An arginine on one of the target's helices stood out at this site, with two aspartates, a serine and a phenylalanine from the antibody gathered around it. The target was a bacterial helix-turn-helix domain protein, and the binder was an antibody Fv.

Target sequence: MTHEDLKAKALNNPEVAEEYEKLEEEFSLLRQMLAARQNAGLTQADIAEKMGTKATAVTRLESSLSSGKHSPSLSTLRKYAKAVGCRLEVKLVPEQ

Starting design: VH: EVQLVESGGGVVQPGRSLRLSCAASEFTFSDYMMHWVRQAPGKGLEWVALIFSDGSDKYYADSVKGRFTISRDNSKNTLYLQMNSLRAEDTAVYYCARDKPPDSGGYFGMAVWGQGTTVTVSS VL: EIVMTQSPAFMSATPGDKVNISCKASQDILSFLNWYQQKPGEAAIFIIQEAKKLLPGISPRFSGSGYGTDFTLTINNIESEDAAYYFCLQPILAKGTFGGGTKVEIK

Predicted structure:
Amino acid sequence: MTHEDLKAKALNNPEVAEEYEKLEEEFSLLRQMLAARQNAGLTQADIAEKMGTKATAVTRLESSLSSGKHSPSLSTLRKYAKAVGCRLEVKLVPEQ
Amino acid sequence: EVQLVESGGGVVQPGRSLRLSCAASEFTFSDYMMHWVRQAPGKGLEWVALIFSDGSDKYYADSVKGRFTISRDNSKNTLYLQMNSLRAEDTAVYYCARDKPPDSGGYFGMAVWGQGTTVTVSS
Amino acid sequence: EIVMTQSPAFMSATPGDKVNISCKASQDILSFLNWYQQKPGEAAIFIIQEAKKLLPGISPRFSGSGYGTDFTLTINNIESEDAAYYFCLQPILAKGTFGGGTKVEIK
């Protein structure tokens, strides 16, 4: 049984499936944010300066996405995107 | 030179508690996130816990969640690990580690490590 | 959780050899991969940050490469002092995970 097979069986439990999807969504967003920051050649401190906040707030933002503890607001995400030279695009995708 | 010195290890019976301390010196302790990492005899490294510089956010490995509590006292430059309901599998050398400052990387840097303190859980 | 898989678990080398240690991540971690050296009975030493960035004070015989899921630590012209365990770590998540380690012995 593969790792993917185990994930599929766990996702048959509605409570487990919801938590798994949240973590996958937030990690996907985190990877995009980190890649964009890296491609722009910026540190967390540089991003914080552009966002008008402290470096620890940027670290907290990135860590919250990695842990699933607190979802950032769209306003915060737009500021981050602007700081790294990106725009935010949000889509709702139909479930199958 | 940056120093981290762990203490509080010892031999205890299963189900008991221990509190580890890590004394920090030669840097501004309140600027850094801090970690606990452990290594069982003959085994690899296992991350245990993380605490933010202001003590506000805490993260735990699943193996210790609910039993261990990381904390810090920035006025005393000291990191703590309260270990409750200890089990034989918690037997390890426990290291405290300082994260790197916020910069271009992720937030796990663990650039400076202490010498470790040994916890043995056996009957 | 992101699983980090190291290979080989053990290797033996002769002074002067070029040694490669592999670390593979179960998910894309971009360039966020750290390497550590640990000699027996000692705490780990941070040697490579972000896959390729050599830390100050670390011999330039060490280098790192990789992106995404496949990473390599290279030790050129290996010396007896390099006998140690080598661990990778993904720091991209708050719940960081170490690889299982690679023991390098020098003949």
């Amino acid at each position: 049984m593969t790792h993917e097979d185990l994930k599929a069986k766990a996702l048959n439990n509605p409570e487990v499936a919801e938590e798994y999807e949240k973590l996958e969504e937030e990690f996907s967003l985190l990877r995009q944010m980190l890649a964009a920051r890296q491609n722009a050649g910026l540190t967390q401190a540089d991003i914080a300066e552009k966002m008008g906040t402290k470096a620890t707030a940027v670290t907290r933002l990135e860590s919250s996405l990695s842990s699933g503890k607190h979802s950032p607001s769209l306003s915060t995400l737009r500021k981050y995107a602007k700081a790294v030279g990106c725009r935010l695009e949000v889509k709702l995708v139909p479930e199958q | 030179e940056v120093q981290l010195v762990e203490s509080g290890g010892g031999v205890v019976q299963p189900g008991r508690s221990l509190r580890l301390s890590c004394a920090a010196s030669e840097f501004t302790f309140s600027d850094y996130m801090m970690h606990w990492v452990r290594q069982a005899p003959g085994k690899g490294l296992e991350w245990v816990a993380l605490i933010f510089s202001d003590g506000s956010d805490k993260y735990y490995a699943d193996s210790v969640k609910g039993r261990f509590t990381i904390s810090r006292d920035n006025s005393k430059n000291t990191l703590y690990l309260q270990m409750n309901s200890l089990r034989a599998e918690d037997t390890a050398v426990y290291y405290c580690a300082r994260d790197k400052p916020p910069d271009s990387g992720g937030y796990f840097g663990m650039a400076v490590w202490g010498q470790g303190t040994t916890v043995t859980v056996s009957s | 959780e992101i699983v980090m898989t190291q290979s080989p678990a053990f290797m033996s080398a002769t002074p002067g050899d070029k040694v490669n240690i592999s670390c593979k991540a179960s998910q894309d971690i971009l360039s966020f991969l750290n390497w550590y050296q640990q000699k027996p009975g000692e705490a780990a030493i941070f040697i490579i940050q972000e896959a390729k960035k050599l830390l100050p004070g670390i011999s330039p015989r060490f280098s790192g490469s990789g992106y995404g899921t496949d990473f390599t630590l290279t030790i050129n012209n290996i010396e007896s002092e390099d006998a140690a365990y080598y661990f990778c770590l993904q720091p991209i998540l708050a719940k960081g995970t170490f690889g299982g380690g690679t023991k390098v012995e020098i003949k």

All structures and binding outcomes here were computed, and none was checked by experiment. Numbering runs sequentially along each chain. Binder residues are marked heavy or light, and the rest are the target's.

That arginine, R60, formed salt bridges with heavy D54 and D57 in CDR-H2. The light chain covered a helical stretch from F27 to Q38, while CDR-H3 reached R37 and S63. Each trial was compared with the baseline, meaning the best design up to that point.

## Trial 1: heavy G105

Heavy G105→H replaced a CDR-H3 glycine whose backbone hydrogen-bonded to R37. In this binder, the swap had about no effect on predicted binding and was not kept. The histidine bonded to the G41 backbone and lay against T43, perhaps just trading one interaction for another.

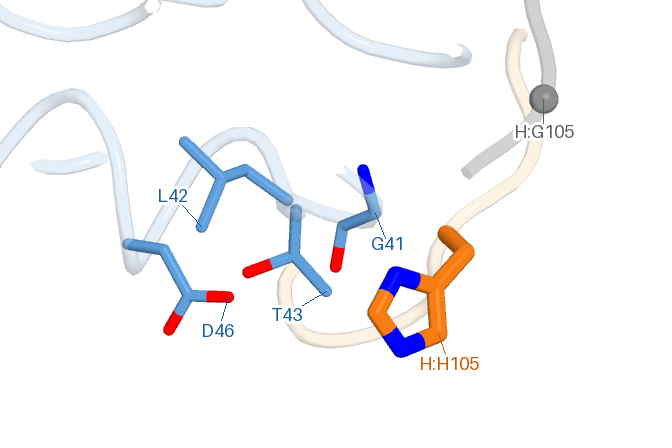
Heavy G105→H near G41, L42 and T43, with the old binder laid onto the new pose (old side chain gray, new one orange, target residues blue). Only one of the repeated predictions is pictured each time, with dashes for its possible hydrogen bonds; the text counts only contacts that most of the models share.

## Trial 2: heavy Y107, light L93

Heavy Y107→T/light L93→I changed a CDR-H3 tyrosine resting on S63 and a CDR-L3 leucine touching F27 and S66. With both in place, the binder was predicted to bind better, and it became the baseline.

The threonine met L34, and the isoleucine kept the leucine's partners. Heavy G106 gained a backbone hydrogen bond to R37, while light A94 lost its bond to S66. A smaller side chain may have let CDR-H3 settle differently, but neither swap was tested alone.

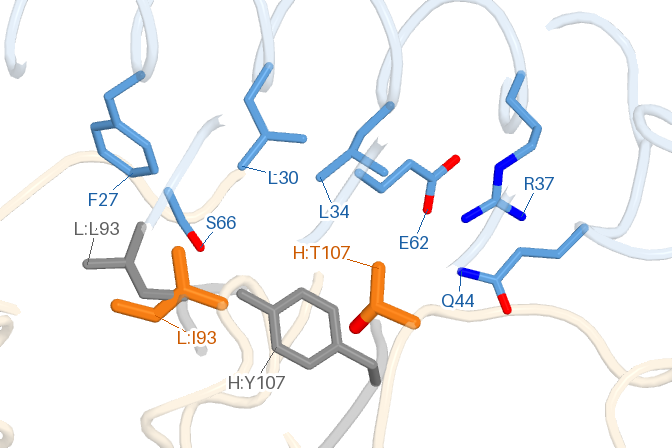
Heavy Y107→T/light L93→I among F27, L34, R37 and S66.

## Trial 3: heavy G105

Heavy G105→F put an aromatic ring where the glycine now only grazed T43. The computed effect on binding was roughly null, so glycine stayed. The ring lay against Q38, G41 and L42, but covering more of that surface apparently added little.

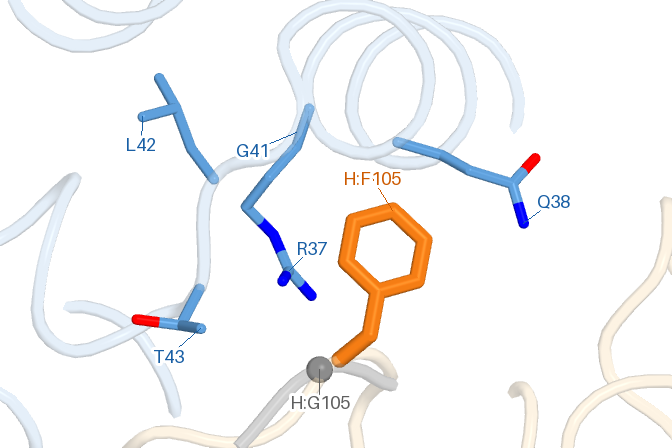
Heavy G105→F beside Q38, G41 and L42.

## Trial 4: heavy S56

Heavy S56→D replaced a CDR-H2 serine hydrogen-bonded to R60. Affinity was predicted to stay about where it was, and the baseline stood. The aspartate hardly reached R60, which already had two acidic partners and may have had little use for another.

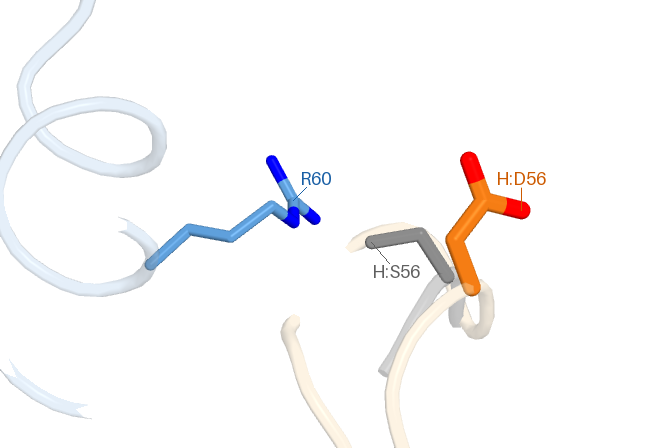
Heavy S56→D next to R60.

## Trial 5: heavy F52, light I93

Heavy F52→Y/light I93→K altered the ring lying on T59 and R60 and the isoleucine against F27 and S66. What this did, basically, was cut predicted binding sharply, and it was dropped. No reliable pose emerged. A charge beside F27 or a buried hydroxyl near T59 could each have been costly.

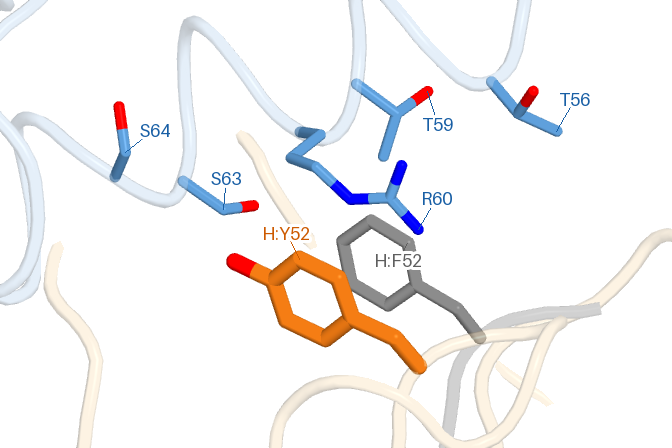
Heavy F52→Y near T59, R60 and S63.

## Trial 6: heavy T107

Here the swap was heavy T107→K, at the threonine touching L34. Predicted binding was enhanced, and the lysine joined the baseline.

It kept the L34 contact and hydrogen-bonded to the E62 backbone. Heavy Y59 gained a bond to the S63 backbone, while heavy F108 left T59 and light I93 left S66. Lysine probably suited this spot because its carbon chain could lie along a leucine while its amine reached a carbonyl beyond threonine's range.

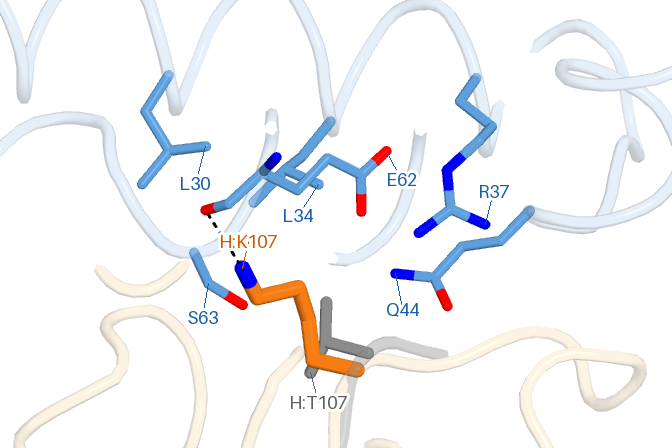
Heavy T107→K among L34, R37, E62 and S63.

## Trial 7: heavy D103 and G105

Heavy D103→S/heavy G105→H changed two CDR-H3 residues that brushed T43, with the aspartate also brushing A45. Introduced together, they severely impaired modelled binding and were discarded. There was no trustworthy pose, and such faint original contacts did not explain the loss.

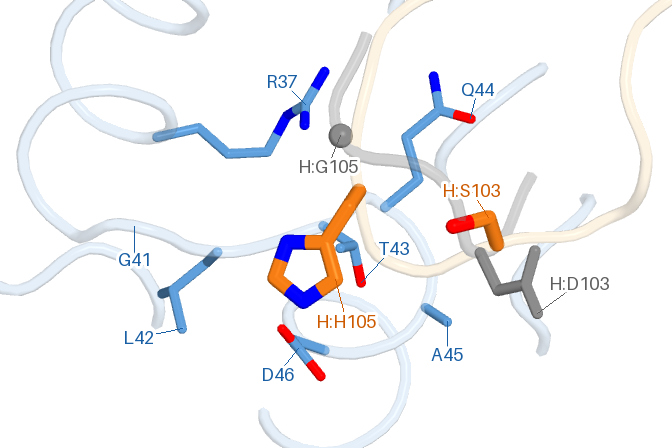
Heavy D103→S/heavy G105→H near G41, T43 and A45, laid onto the baseline's pose.

## Trial 8: heavy D54, light L30

Heavy D54→Y/light L30→F replaced a salt-bridge partner of R60 and a CDR-L1 leucine nestled among R31, L34 and A35. With these in place, the binder was expected to bind far worse, so neither was kept. Its pose was uncertain. Losing the charge pair, crowding the helix, or both could have been responsible.

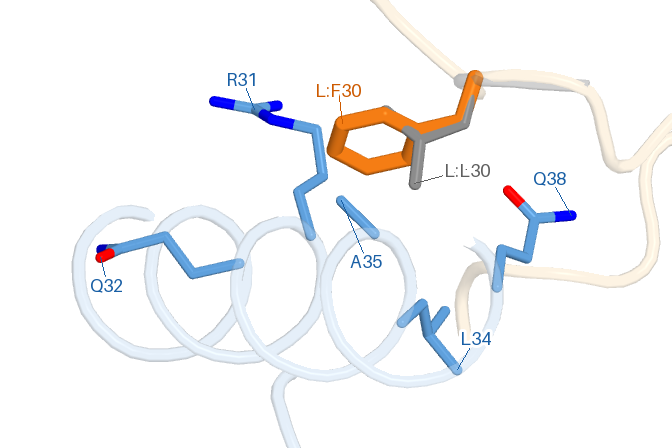
Light L30→F near R31, L34 and A35, laid onto the baseline's pose.

## Trial 9: heavy D103

Heavy D103→S came alone this time, at the aspartate skimming T43 and A45. Its computed effect was strongly unfavorable, and aspartate stayed. No dependable pose was found. This swap was therefore enough to account for trial 7. The contacts offered no reason, though the aspartate may have helped hold CDR-H3 in shape.

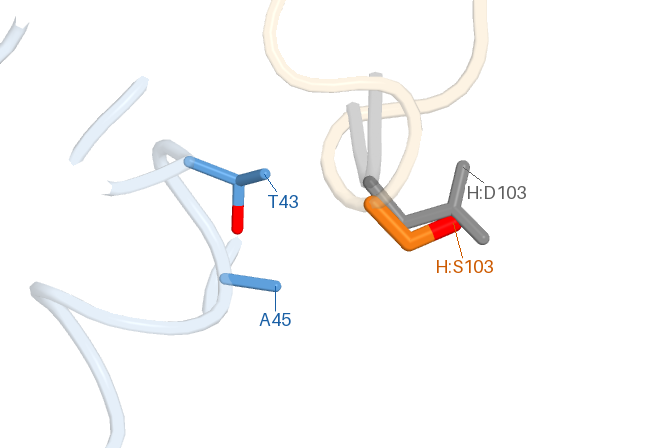
Heavy D103→S beside T43 and A45.

## Trial 10: heavy D103, light F32

Heavy D103→E/light F32→P lengthened that same acid and replaced a CDR-L1 ring resting on L34 and Q38. Affinity was predicted to fall steeply, and the baseline held. The variant had no settled pose. Proline removed an aromatic surface and may have distorted the loop, so glutamate could not be judged separately.

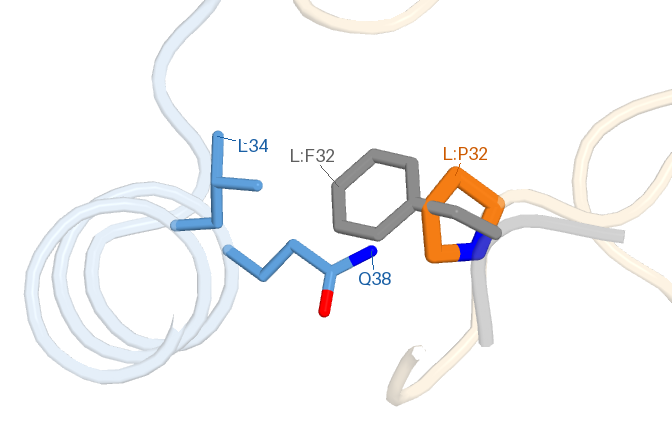
Light F32→P near L34 and Q38, laid onto the baseline's pose.

## Trial 11: heavy D103 and G105, light I93

Heavy D103→S/heavy G105→H/light I93→L combined the two swaps near T43 with a return to leucine against F27. What the set did was greatly reduce predicted binding, and it was rejected. The pose was unresolved. Given trial 9, the serine was the likeliest cause.

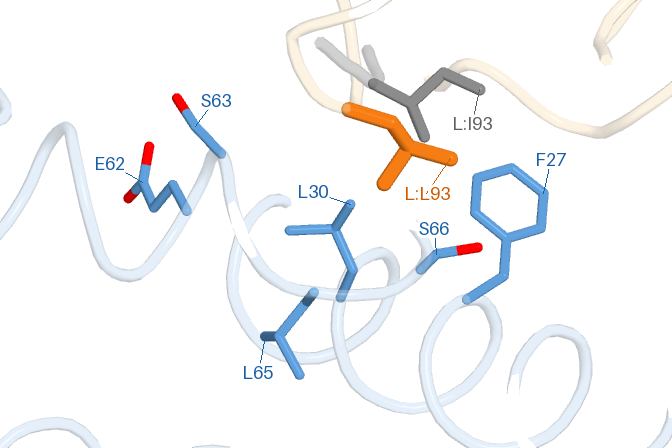
Light I93→L near F27 and S66, laid onto the baseline's pose.

## Trial 12: heavy D57, D103 and M110

This trial examined heavy D57→G/heavy D103→S/heavy M110→L. The first residue had paired with R60, the second had grazed T43 and A45, and the third had no consistent target contact. Modelled binding was greatly diminished, and nothing carried forward. No credible pose remained. The serine could explain that alone, obscuring any cost of the other swaps.

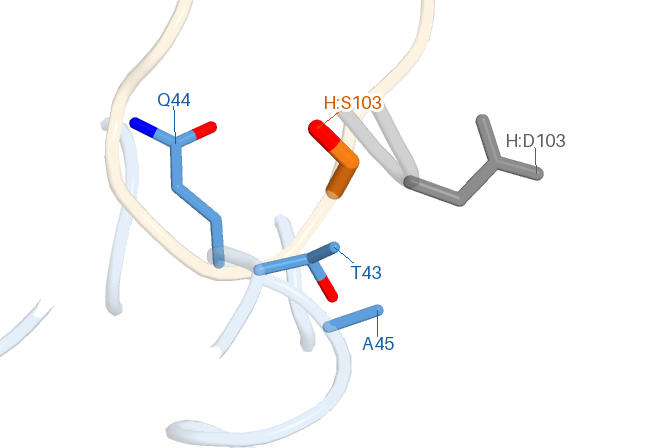
Heavy D103→S near T43, Q44 and A45, laid onto the baseline's pose.

## Trial 13: heavy D57, light S31 and I93

Heavy D57→L/light S31→Y/light I93→F changed, respectively, a salt bridge to R60, a hydrogen bond to Q38 and a contact with F27. Together they badly impaired predicted binding and were set aside. The variant could not be placed reliably. Lost polar partners and added bulk were both plausible causes.

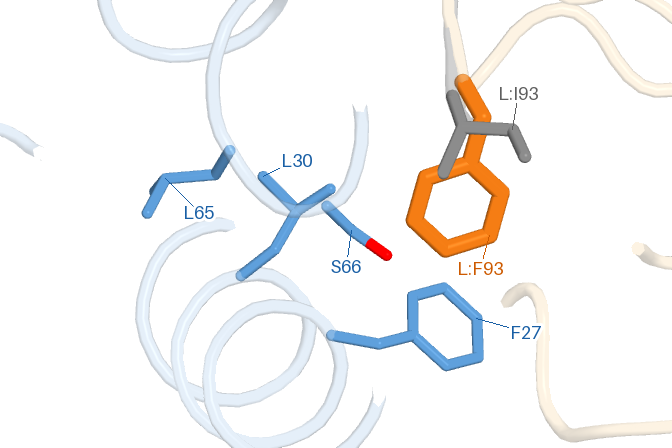
Light I93→F near F27, L65 and S66, laid onto the baseline's pose.

## Trial 14: heavy F52, light F32

Heavy F52→I/light F32→Y changed one ring lying across T59, R60 and S63 and another against L34 and Q38. With this pair, the binder was predicted to bind much worse, so both phenylalanines stayed. No clear pose emerged. Isoleucine may have been a poor substitute for a flat ring, though the tyrosine's hydroxyl could also have interfered.

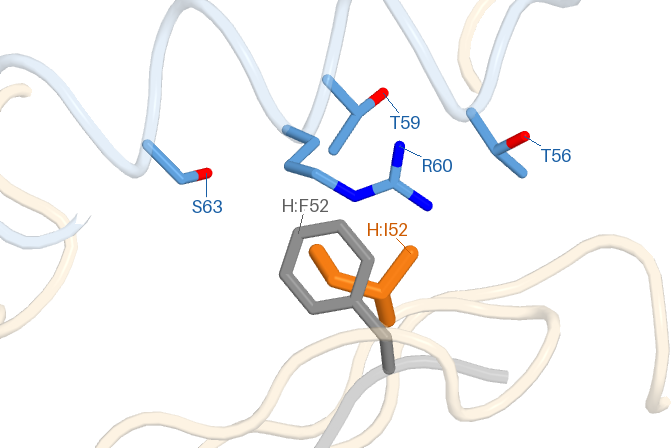
Heavy F52→I near T59, R60 and S63.

## Trial 15: heavy P102, light D28

Heavy P102→G/light D28→S replaced a CDR-H3 proline on A55 and a CDR-L1 aspartate against R31. The computed effect was highly unfavorable, and the baseline remained. The pose was again doubtful. Glycine may have loosened the loop, while serine removed a negative charge beside an arginine.

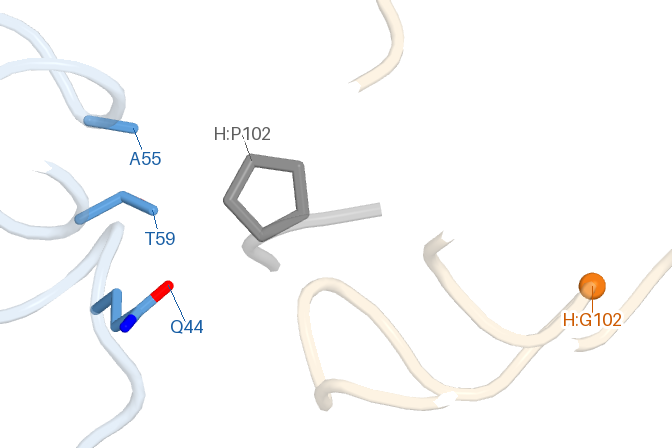
Heavy P102→G near Q44, A55 and T59, laid onto the baseline's pose.

## Trial 16: heavy G105, light L33 and I93

Heavy G105→H/light L33→V/light I93→L changed the glycine grazing T43, a CDR-L1 leucine without lasting target contact, and the isoleucine on F27. Affinity was predicted to increase, and all three swaps entered the baseline.

The histidine lay along G41, L42 and T43, hydrogen-bonding to the G41 backbone and, through its own backbone, to R37. Heavy P102 gained a backbone-to-backbone bond with Q44. Light V33 stayed off the target, and light L93 still touched F27.

The new contacts suggested a better-seated CDR-H3. However, histidine alone had been neutral in the starting design, so the gain may have depended on the accompanying or earlier swaps.

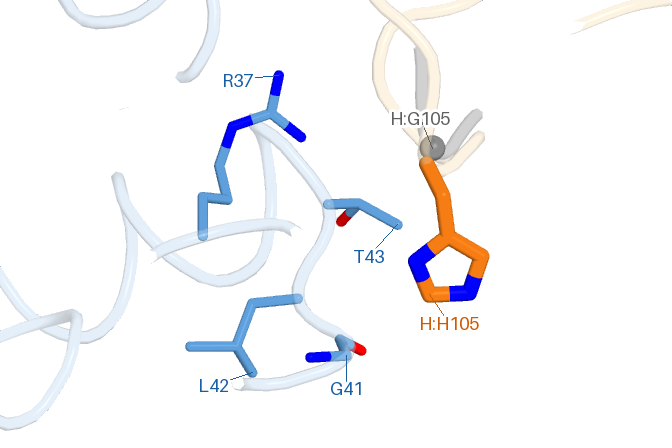
Heavy G105→H beside R37, G41, L42 and T43.

## Trial 17: heavy S56

Heavy S56→T added a methyl group to the serine bonded to R60. Basically, it left predicted binding as it was, and serine stayed. Threonine kept the hydrogen bond, although heavy P102 lost its bond with Q44 and light V3 lost contact with T2. With aspartate also neutral, this position seemed tolerant.

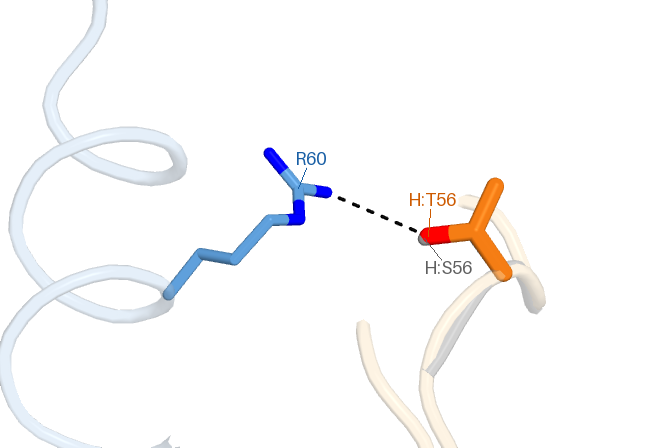
Heavy S56→T next to R60.

## The resulting design

The best design came from trial 16 and was predicted to bind far better than the start, with moderate confidence in its interface. Its net swaps were heavy G105→H/heavy Y107→K/light L33→V, since light 93 had returned to leucine.

Final design: VH: EVQLVESGGGVVQPGRSLRLSCAASEFTFSDYMMHWVRQAPGKGLEWVALIFSDGSDKYYADSVKGRFTISRDNSKNTLYLQMNSLRAEDTAVYYCARDKPPDSHGKFGMAVWGQGTTVTVSS VL: EIVMTQSPAFMSATPGDKVNISCKASQDILSFVNWYQQKPGEAAIFIIQEAKKLLPGISPRFSGSGYGTDFTLTINNIESEDAAYYFCLQPILAKGTFGGGTKVEIK

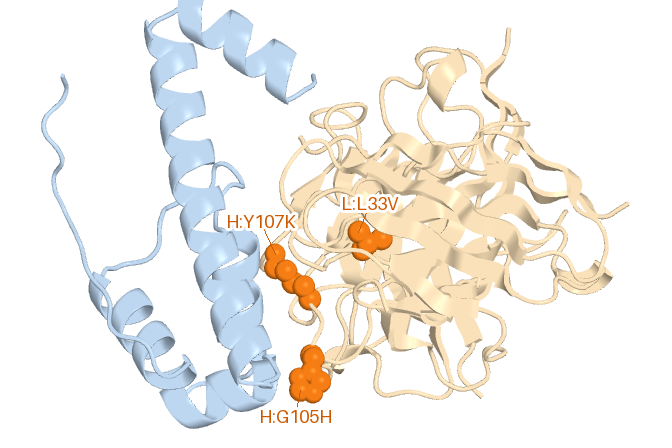
The whole final complex, with the target pale blue, the binder pale orange and side chains that differ from the start as orange spheres.

Around R60, the predictions favored acids at heavy 54 and 57 and phenylalanine at heavy 52, while heavy 56 accepted serine, threonine or aspartate. Along the helix bearing F27 and L34, they favored hydrophobic light L30, F32 and I92, with leucine or isoleucine at light 93, and polar light S31 and E50 facing Q38. Much of that rested on contacts or combined swaps.

The clearest single-swap lessons lay in CDR-H3. The predictions favored lysine at heavy 107, spanning L34 and the E62 backbone, and aspartate at heavy 103 despite its slight contact. Histidine at heavy 105 fitted the G41 to T43 loop in the final combination. They argued against serine at heavy 103 and, less specifically, against combinations that stripped R60 of an acid, replaced heavy F52, heavy P102 or light F32, or put charge or extra bulk at light 93.